# Interface chemistry of a minibinder against a Bifidobacterium glycosylhydrolase

The target was a family 1 glycosylhydrolase from an unclassified Bifidobacterium, possibly a single domain of it: IFVRDDDLKISRQPIDFLGVNYYSTTTVRHRDKAVDDPHAPMPGLKHVEALPPEGELTAMGWNQDPQGLTDLLMYLKQRFPTLDVMVTENGSAWGDQPADGNVIHDPRRVRYLREHVSALAQALVEGANVRGYYAWSLIDNFEWNSGYTKRFGLIGIDYDTQERTWKDSASLYERIVHANAIPEGD

The starting design was a 90-residue minibinder: GGIEVILVVVDDDDDDDGADRAVIDVRDEDDDEEAAREVLAELVVDFLRANKDKVYRMPLRKFEHPDGSVYIIAILRRVRNDDDDDDDDS

Computed backbone of the complex, before any changes:
Amino acid sequence: IFVRDDDLKISRQPIDFLGVNYYSTTTVRHRDKAVDDPHAPMPGLKHVEALPPEGELTAMGWNQDPQGLTDLLMYLKQRFPTLDVMVTENGSAWGDQPADGNVIHDPRRVRYLREHVSALAQALVEGANVRGYYAWSLIDNFEWNSGYTKRFGLIGIDYDTQERTWKDSASLYERIVHANAIPEGD
Amino acid sequence: GGIEVILVVVDDDDDDDGADRAVIDVRDEDDDEEAAREVLAELVVDFLRANKDKVYRMPLRKFEHPDGSVYIIAILRRVRNDDDDDDDDS
């Protein structure tokens, strides 16, 4: 099971930076009947129901909520106006199709990346102190509990041959990094 | 030490250029993370109970400030749709 707790985002940085991992949110409402979930992120959420959100879920079963990233970054700016922030992990898992020639076409990962970098850009326009962004992940990881169907990488790996294949999302990420901006269209 | 728990409620305000935020900030002077999470859970439940007909998206994040202080934050943003504006008095 892959854990998305803030405890997993500690990275090497100067003492004056805050690292923030962001992937998704939970859709919640009140529930009259108490339900005891030992996997809840904190005790006392027995009266909180997690709902399926609208929209496409990633292969991990997570929603896509770029506004949540903007909200988090803007709150951090309001609460800690002089603290620099790094987005230390952001990304999405998908079951990729086989390569078409020498490239893997991953339009859903491309859309996730574009939307979340746009949410970061919105926070920057509004004054957030974000100094960097790091996509999760550069190369596909084997997830023992999930097998080969839940890939996070911008670059695909053939686990038998170790060959690497660029995905469309890697090309987008490279363009974003080089331009320090979101390219129009593709 | 101590752990600060924060509940933020974000409401989309179409009247101005900012979202309304209600912020509840409670510092627990001991370093008991489980107790701090119980306080945050009570705040979340109390807010949702008062808003039973509404649905929210909630990031939940723990972070450590460079000065060593620990914060646990929940941000609630209402999921809006056309149903929220309907009057069901007919």

At the centre of the site, binder strand 3 paired with the target's backbone at T26 and V28. On one side, binder helix 1 covered the target loop from M42 to L45 and reached H30. On the other, the binder's sheet lay against a target helix bearing D71, L72, Y75 and R79.

All structures and effects described here were predicted by a model rather than measured, and may not reflect real binding. Each variant was built on the working design, meaning the best one up to that point, and compared with it. Swaps always refer to binder residues.

## The M42 loop and the paired strands

Carrying R37→Q and E38→D, the binder was predicted to hold the target more weakly than the starting design did. In helix 1, R37 had rested on target M42 and E38 on target P43. The glutamine only grazed that loop, the aspartate made no lasting contact, and binder A41 lost target M42 and L45. The shorter side chains may have lacked the reach to cover this nonpolar surface.

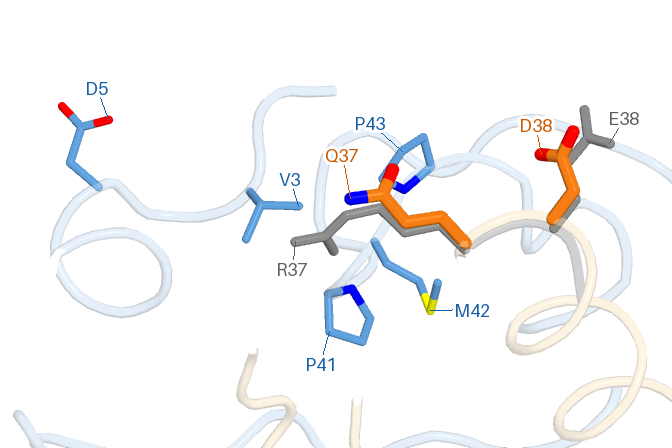
R37→Q and E38→D near target P41, M42 and P43, with old side chains in gray, new ones in orange and target residues in blue. Only one of the repeated predictions is pictured each time, with dashes for its possible hydrogen bonds; the text follows the consensus of the predictions, so the two can differ.

For the variant with D25→E and E38→I, predicted binding strength shrank. On strand 2, E25 kept the salt bridge to target R79 and added a hydrogen bond to target Y75, while I38 still lay against target P43. These contacts did not explain the decline.

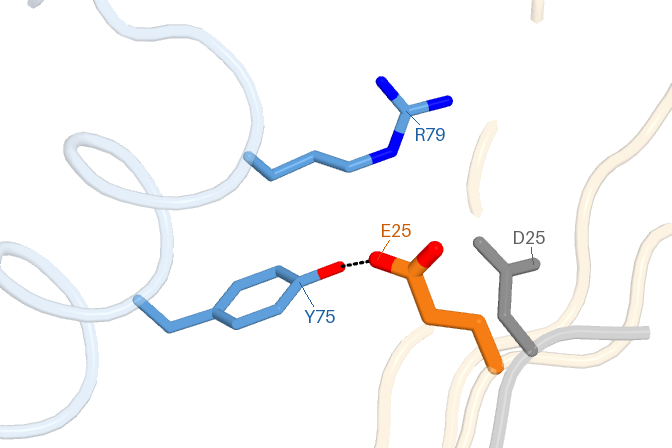
D25→E beside target Y75 and R79.

Set against the working design, the combination of Y56→L, R57→Y, K62→E and I73→V was computed to be far worse. Binder position 56 lost its backbone hydrogen bond to target V28, and position 57 its salt bridge to target D65. Binder V73 still met target Y75, and position 62 had no steady partner before or after. A loosened strand pairing was a plausible cause, although no swap was tested alone.

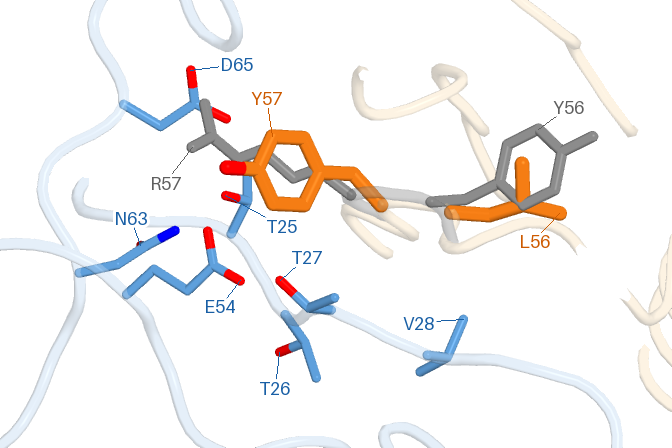
Y56→L and R57→Y with target T25 to V28 and D65.

The swaps E38→M, L48→Y, R49→Y and H65→V were flagged for a large predicted loss of affinity. The model could not place this variant reliably, so its contacts were unknown. Previously, binder L48 had fitted among target V28, H30 and V48, while binder E38, R49 and H65 had met target P43, H30 and F80, respectively. Two adjacent tyrosines may have crowded the patch around target H30.

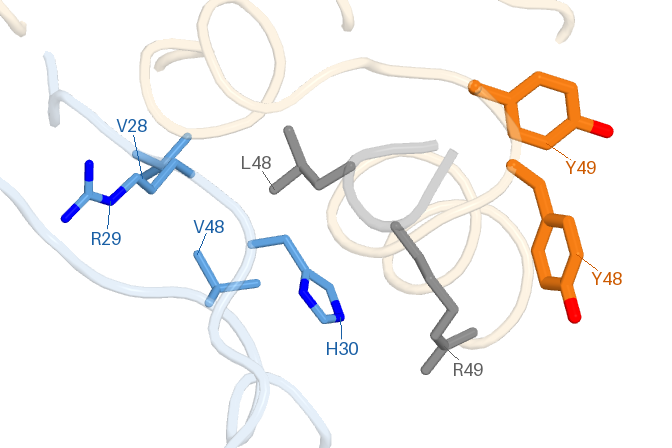
L48→Y and R49→Y, laid onto the earlier design's pose, near target V28, R29, H30 and V48.

## The N21 backbone and the flanking contacts

According to the model, R49→A with R61→K likely enhanced binding, and this variant became the working design. Binder A49 only brushed target H30, where the arginine had rested. On strand 3, K61 kept the hydrogen bond to the backbone of target N21, gave up target S24 and Y22, and lay against target L72. Binder V45 also gained target L45. The slimmer lysine may have suited its site, or the alanine may have let the helix settle.

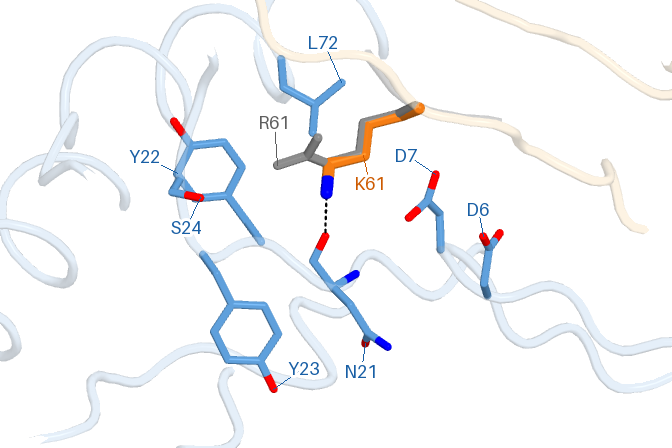
R61→K among target N21, Y22, S24 and L72.

With E4→R, L40→M, M58→Q and R77→N, the binder formed a far weaker predicted interaction than the working design. No trustworthy arrangement of the complex emerged. Binder E4 and R77 had formed salt bridges with target R79 and D71, while L40 had touched target M42 and M58 target V28. Losing complementary charges and putting an amide against a valine could both have contributed.

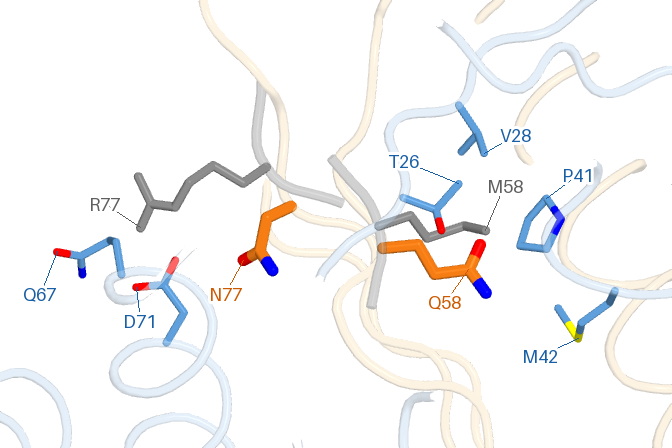
M58→Q and R77→N with target T26, V28, Q67 and D71.

For the variant combining L40→F, A41→G, K52→D and I75→M, modelled binding fell sharply. Binder G41 lost nearly all of the alanine's contact with target M42, G44 and L45, and D52 lost the salt bridge to target D32. Binder F40 stayed on target M42, and M75 added target Y75 to its partners. The likelier costs were a glycine, which tends to destabilise helices, and an acid placed near another acid.

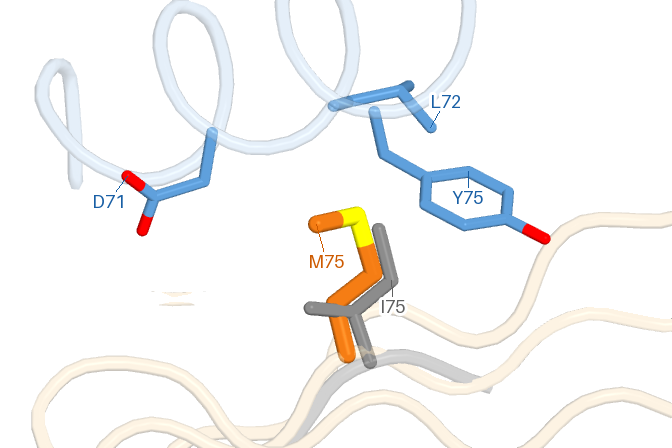
I75→M against target D71, L72 and Y75.

Relative to the working design, I6→M with K61→R was predicted to be worse. On strand 1, M6 met target Y75 as the isoleucine had. Binder R61 recovered target S24 and Y22 while keeping N21 and L72, so lost contacts could not account for the result. It hinted that lysine was preferable at 61, although the methionine might have been responsible.

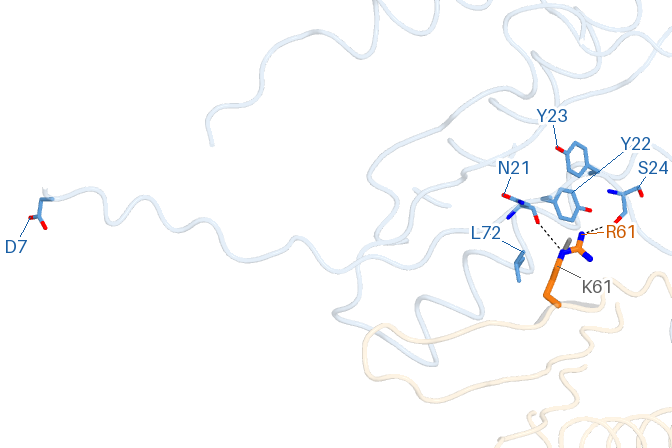
K61→R near target N21, Y22, S24 and L72.

The pair E4→D and Y56→D signalled a large loss of predicted affinity. Binder E4 had paired with target R79, and Y56 had bonded to target V28 through its backbone, but the variant could not be positioned with confidence. Aspartate is a poor strand former, and both swaps put it in a strand, which may have undermined the sheet.

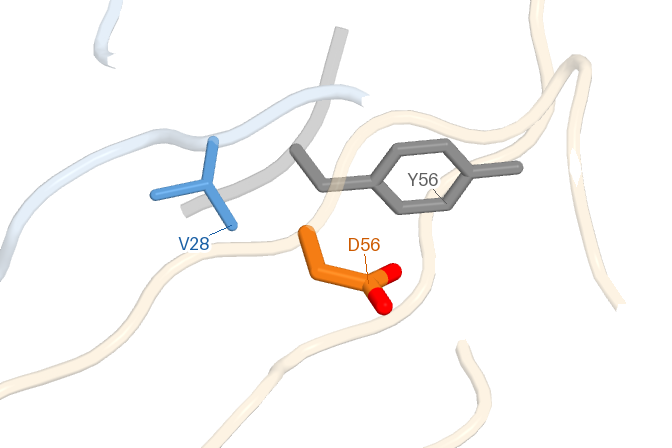
Y56→D beside target V28.

## The Y75 helix and the edge of the sheet

The model suggested that I6→V with E64→R had little effect on binding, and neither was kept. Binder V6 preserved the contact with target Y75, as might be expected of a similar branched side chain. Position 64, on strand 3, only skimmed target L18 with either charge.

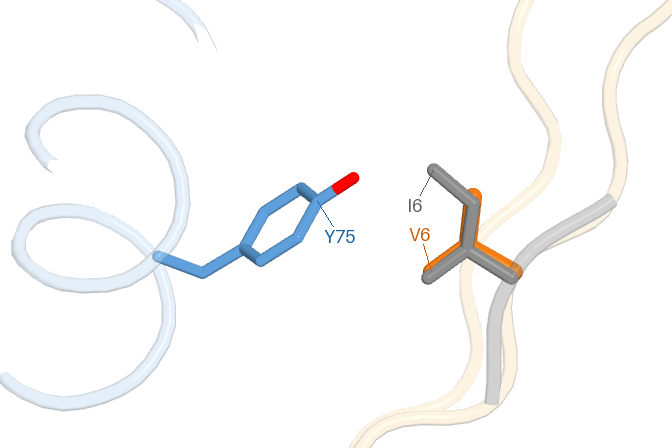
I6→V next to target Y75.

Carrying I6→R, V55→Q, M58→L and P59→L, the binder was predicted to bind more strongly, and it became the working design. Binder P59 had touched target T25, whereas L59 reached target Y22 and L72. Binder L58 kept the backbone bond to target T26 and the contact with V28, and added P41. Binder Q55 retained target L51 but left R29.

Binder R6 moved from target Y75 to R79, despite their like charges, and binder E4 lost its salt bridge there, while binder D25 gained a hydrogen bond to target Y75. Replacing a strand proline with a larger nonpolar residue may have outweighed the electrostatic cost, but the credit belonged to the four swaps together.

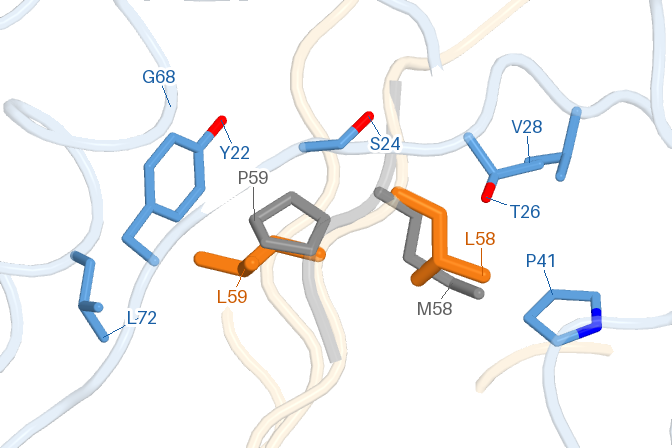
M58→L and P59→L with target Y22, T26, V28, P41 and L72.

For the Q55→D and L58→M variant, predicted binding strength persisted at about the same level, and the working design stood. In the binder's loop, D55 gained a salt bridge to target R29. Binder M58 kept target T26 and V28 but lost P41. These changes may have been minor, or may have cancelled.

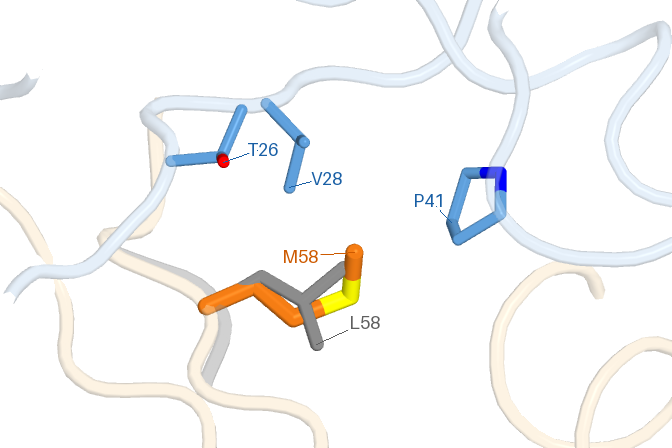
L58→M near target T26, V28 and P41.

Compared with the working design, the set D25→K, Q55→L, L60→Y and K61→R was computed to be worse. Binder K25 lost target Y75 and replaced a salt bridge with a like charge beside target R79, which already had binder R6 nearby. Binder Y60 lost target P41 and R61 lost target L72, although L55 spread across target T27, R29 and L51. Repulsion at target R79 was a reasonable but unproven explanation.

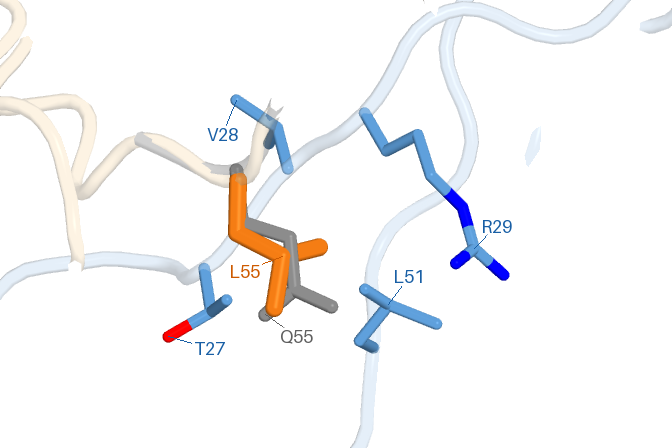
Q55→L with target T27, V28, R29 and L51.

## The rim and the L45 patch

The swaps R21→Y and K54→G registered as roughly neutral for predicted affinity and were not retained. On strand 2, Y21 reached target D71, where the arginine had made no stable contact. Binder loop position 54 remained at the fringe of target V28 and R29. Both positions appeared peripheral.

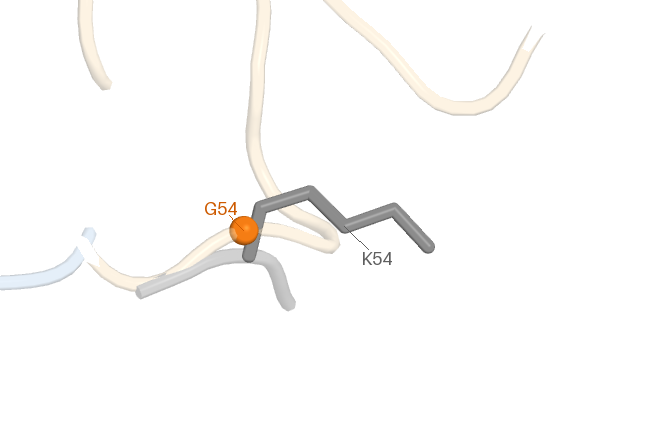
K54→G, with no target residue close enough to be drawn.

By the model's account, L40→F with V45→P likely left binding about the same, so the working design was unchanged. Binder F40 covered target M42 as the leucine had, and P45 kept target L45 and added V48. Binder A41 and A49 lost target G44 and H30, respectively. Proline usually strains a helix, but no net penalty was apparent here.

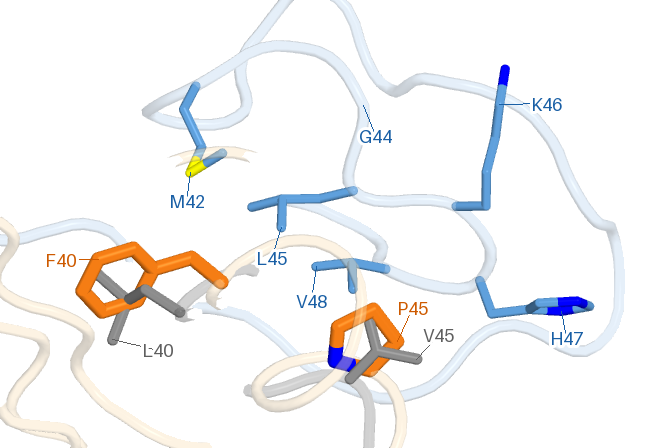
L40→F and V45→P along target M42, G44, L45 and V48.

## The interface as a whole

The best design carried I6→R, R49→A, V55→Q, M58→L, P59→L and R61→K. Its interface was modelled with confidence, and it was predicted to bind far better than the starting design.

Its sequence was: GGIEVRLVVVDDDDDDDGADRAVIDVRDEDDDEEAAREVLAELVVDFLAANKDKQYRLLLKKFEHPDGSVYIIAILRRVRNDDDDDDDDS

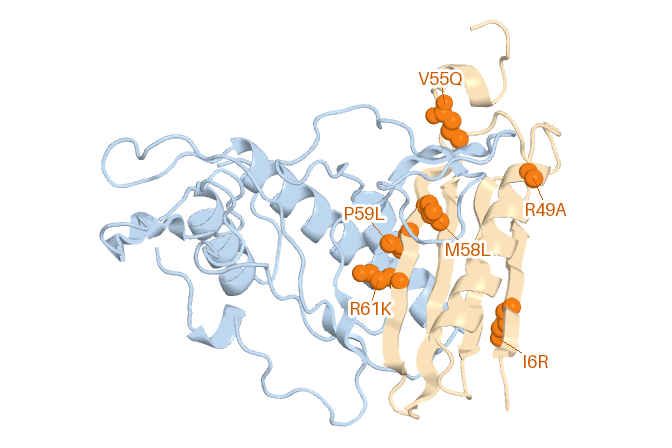
The whole final complex, with the target in pale blue, the binder in pale orange and side chains that differ from the start as orange spheres.

The predictions favoured an intact binder strand 3, with positions 56 and 58 bonded to the backbone of target V28 and T26, and R57 paired with target D65. The best design had tyrosine at 56 and leucines at 58 to 60, against target V28, P41, M42, Y22 and L72, although methionine also served at 58. Lysine at 61, bonded to target N21, appeared preferable to arginine, though that swap was never tested alone.

On the flanks, the predictions favoured nonpolar side chains at binder 40, 41, 44, 45 and 48, covering target M42, L45 and V28, and at binder 23, 63, 73 and 75, around target Y75. They also favoured complementary charges, with binder D25, K52 and R77 facing target R79, D32 and D71. Binder positions 6, 21, 54, 55 and 64 tolerated change. The features to avoid, each inferred from combined swaps, were aspartate at binder 4 and 56, shorter side chains at 37, 38 and 41, bulky rings at 48 and 49, a polar residue at 58, and loss or reversal of charge at 25, 52, 57 and 77.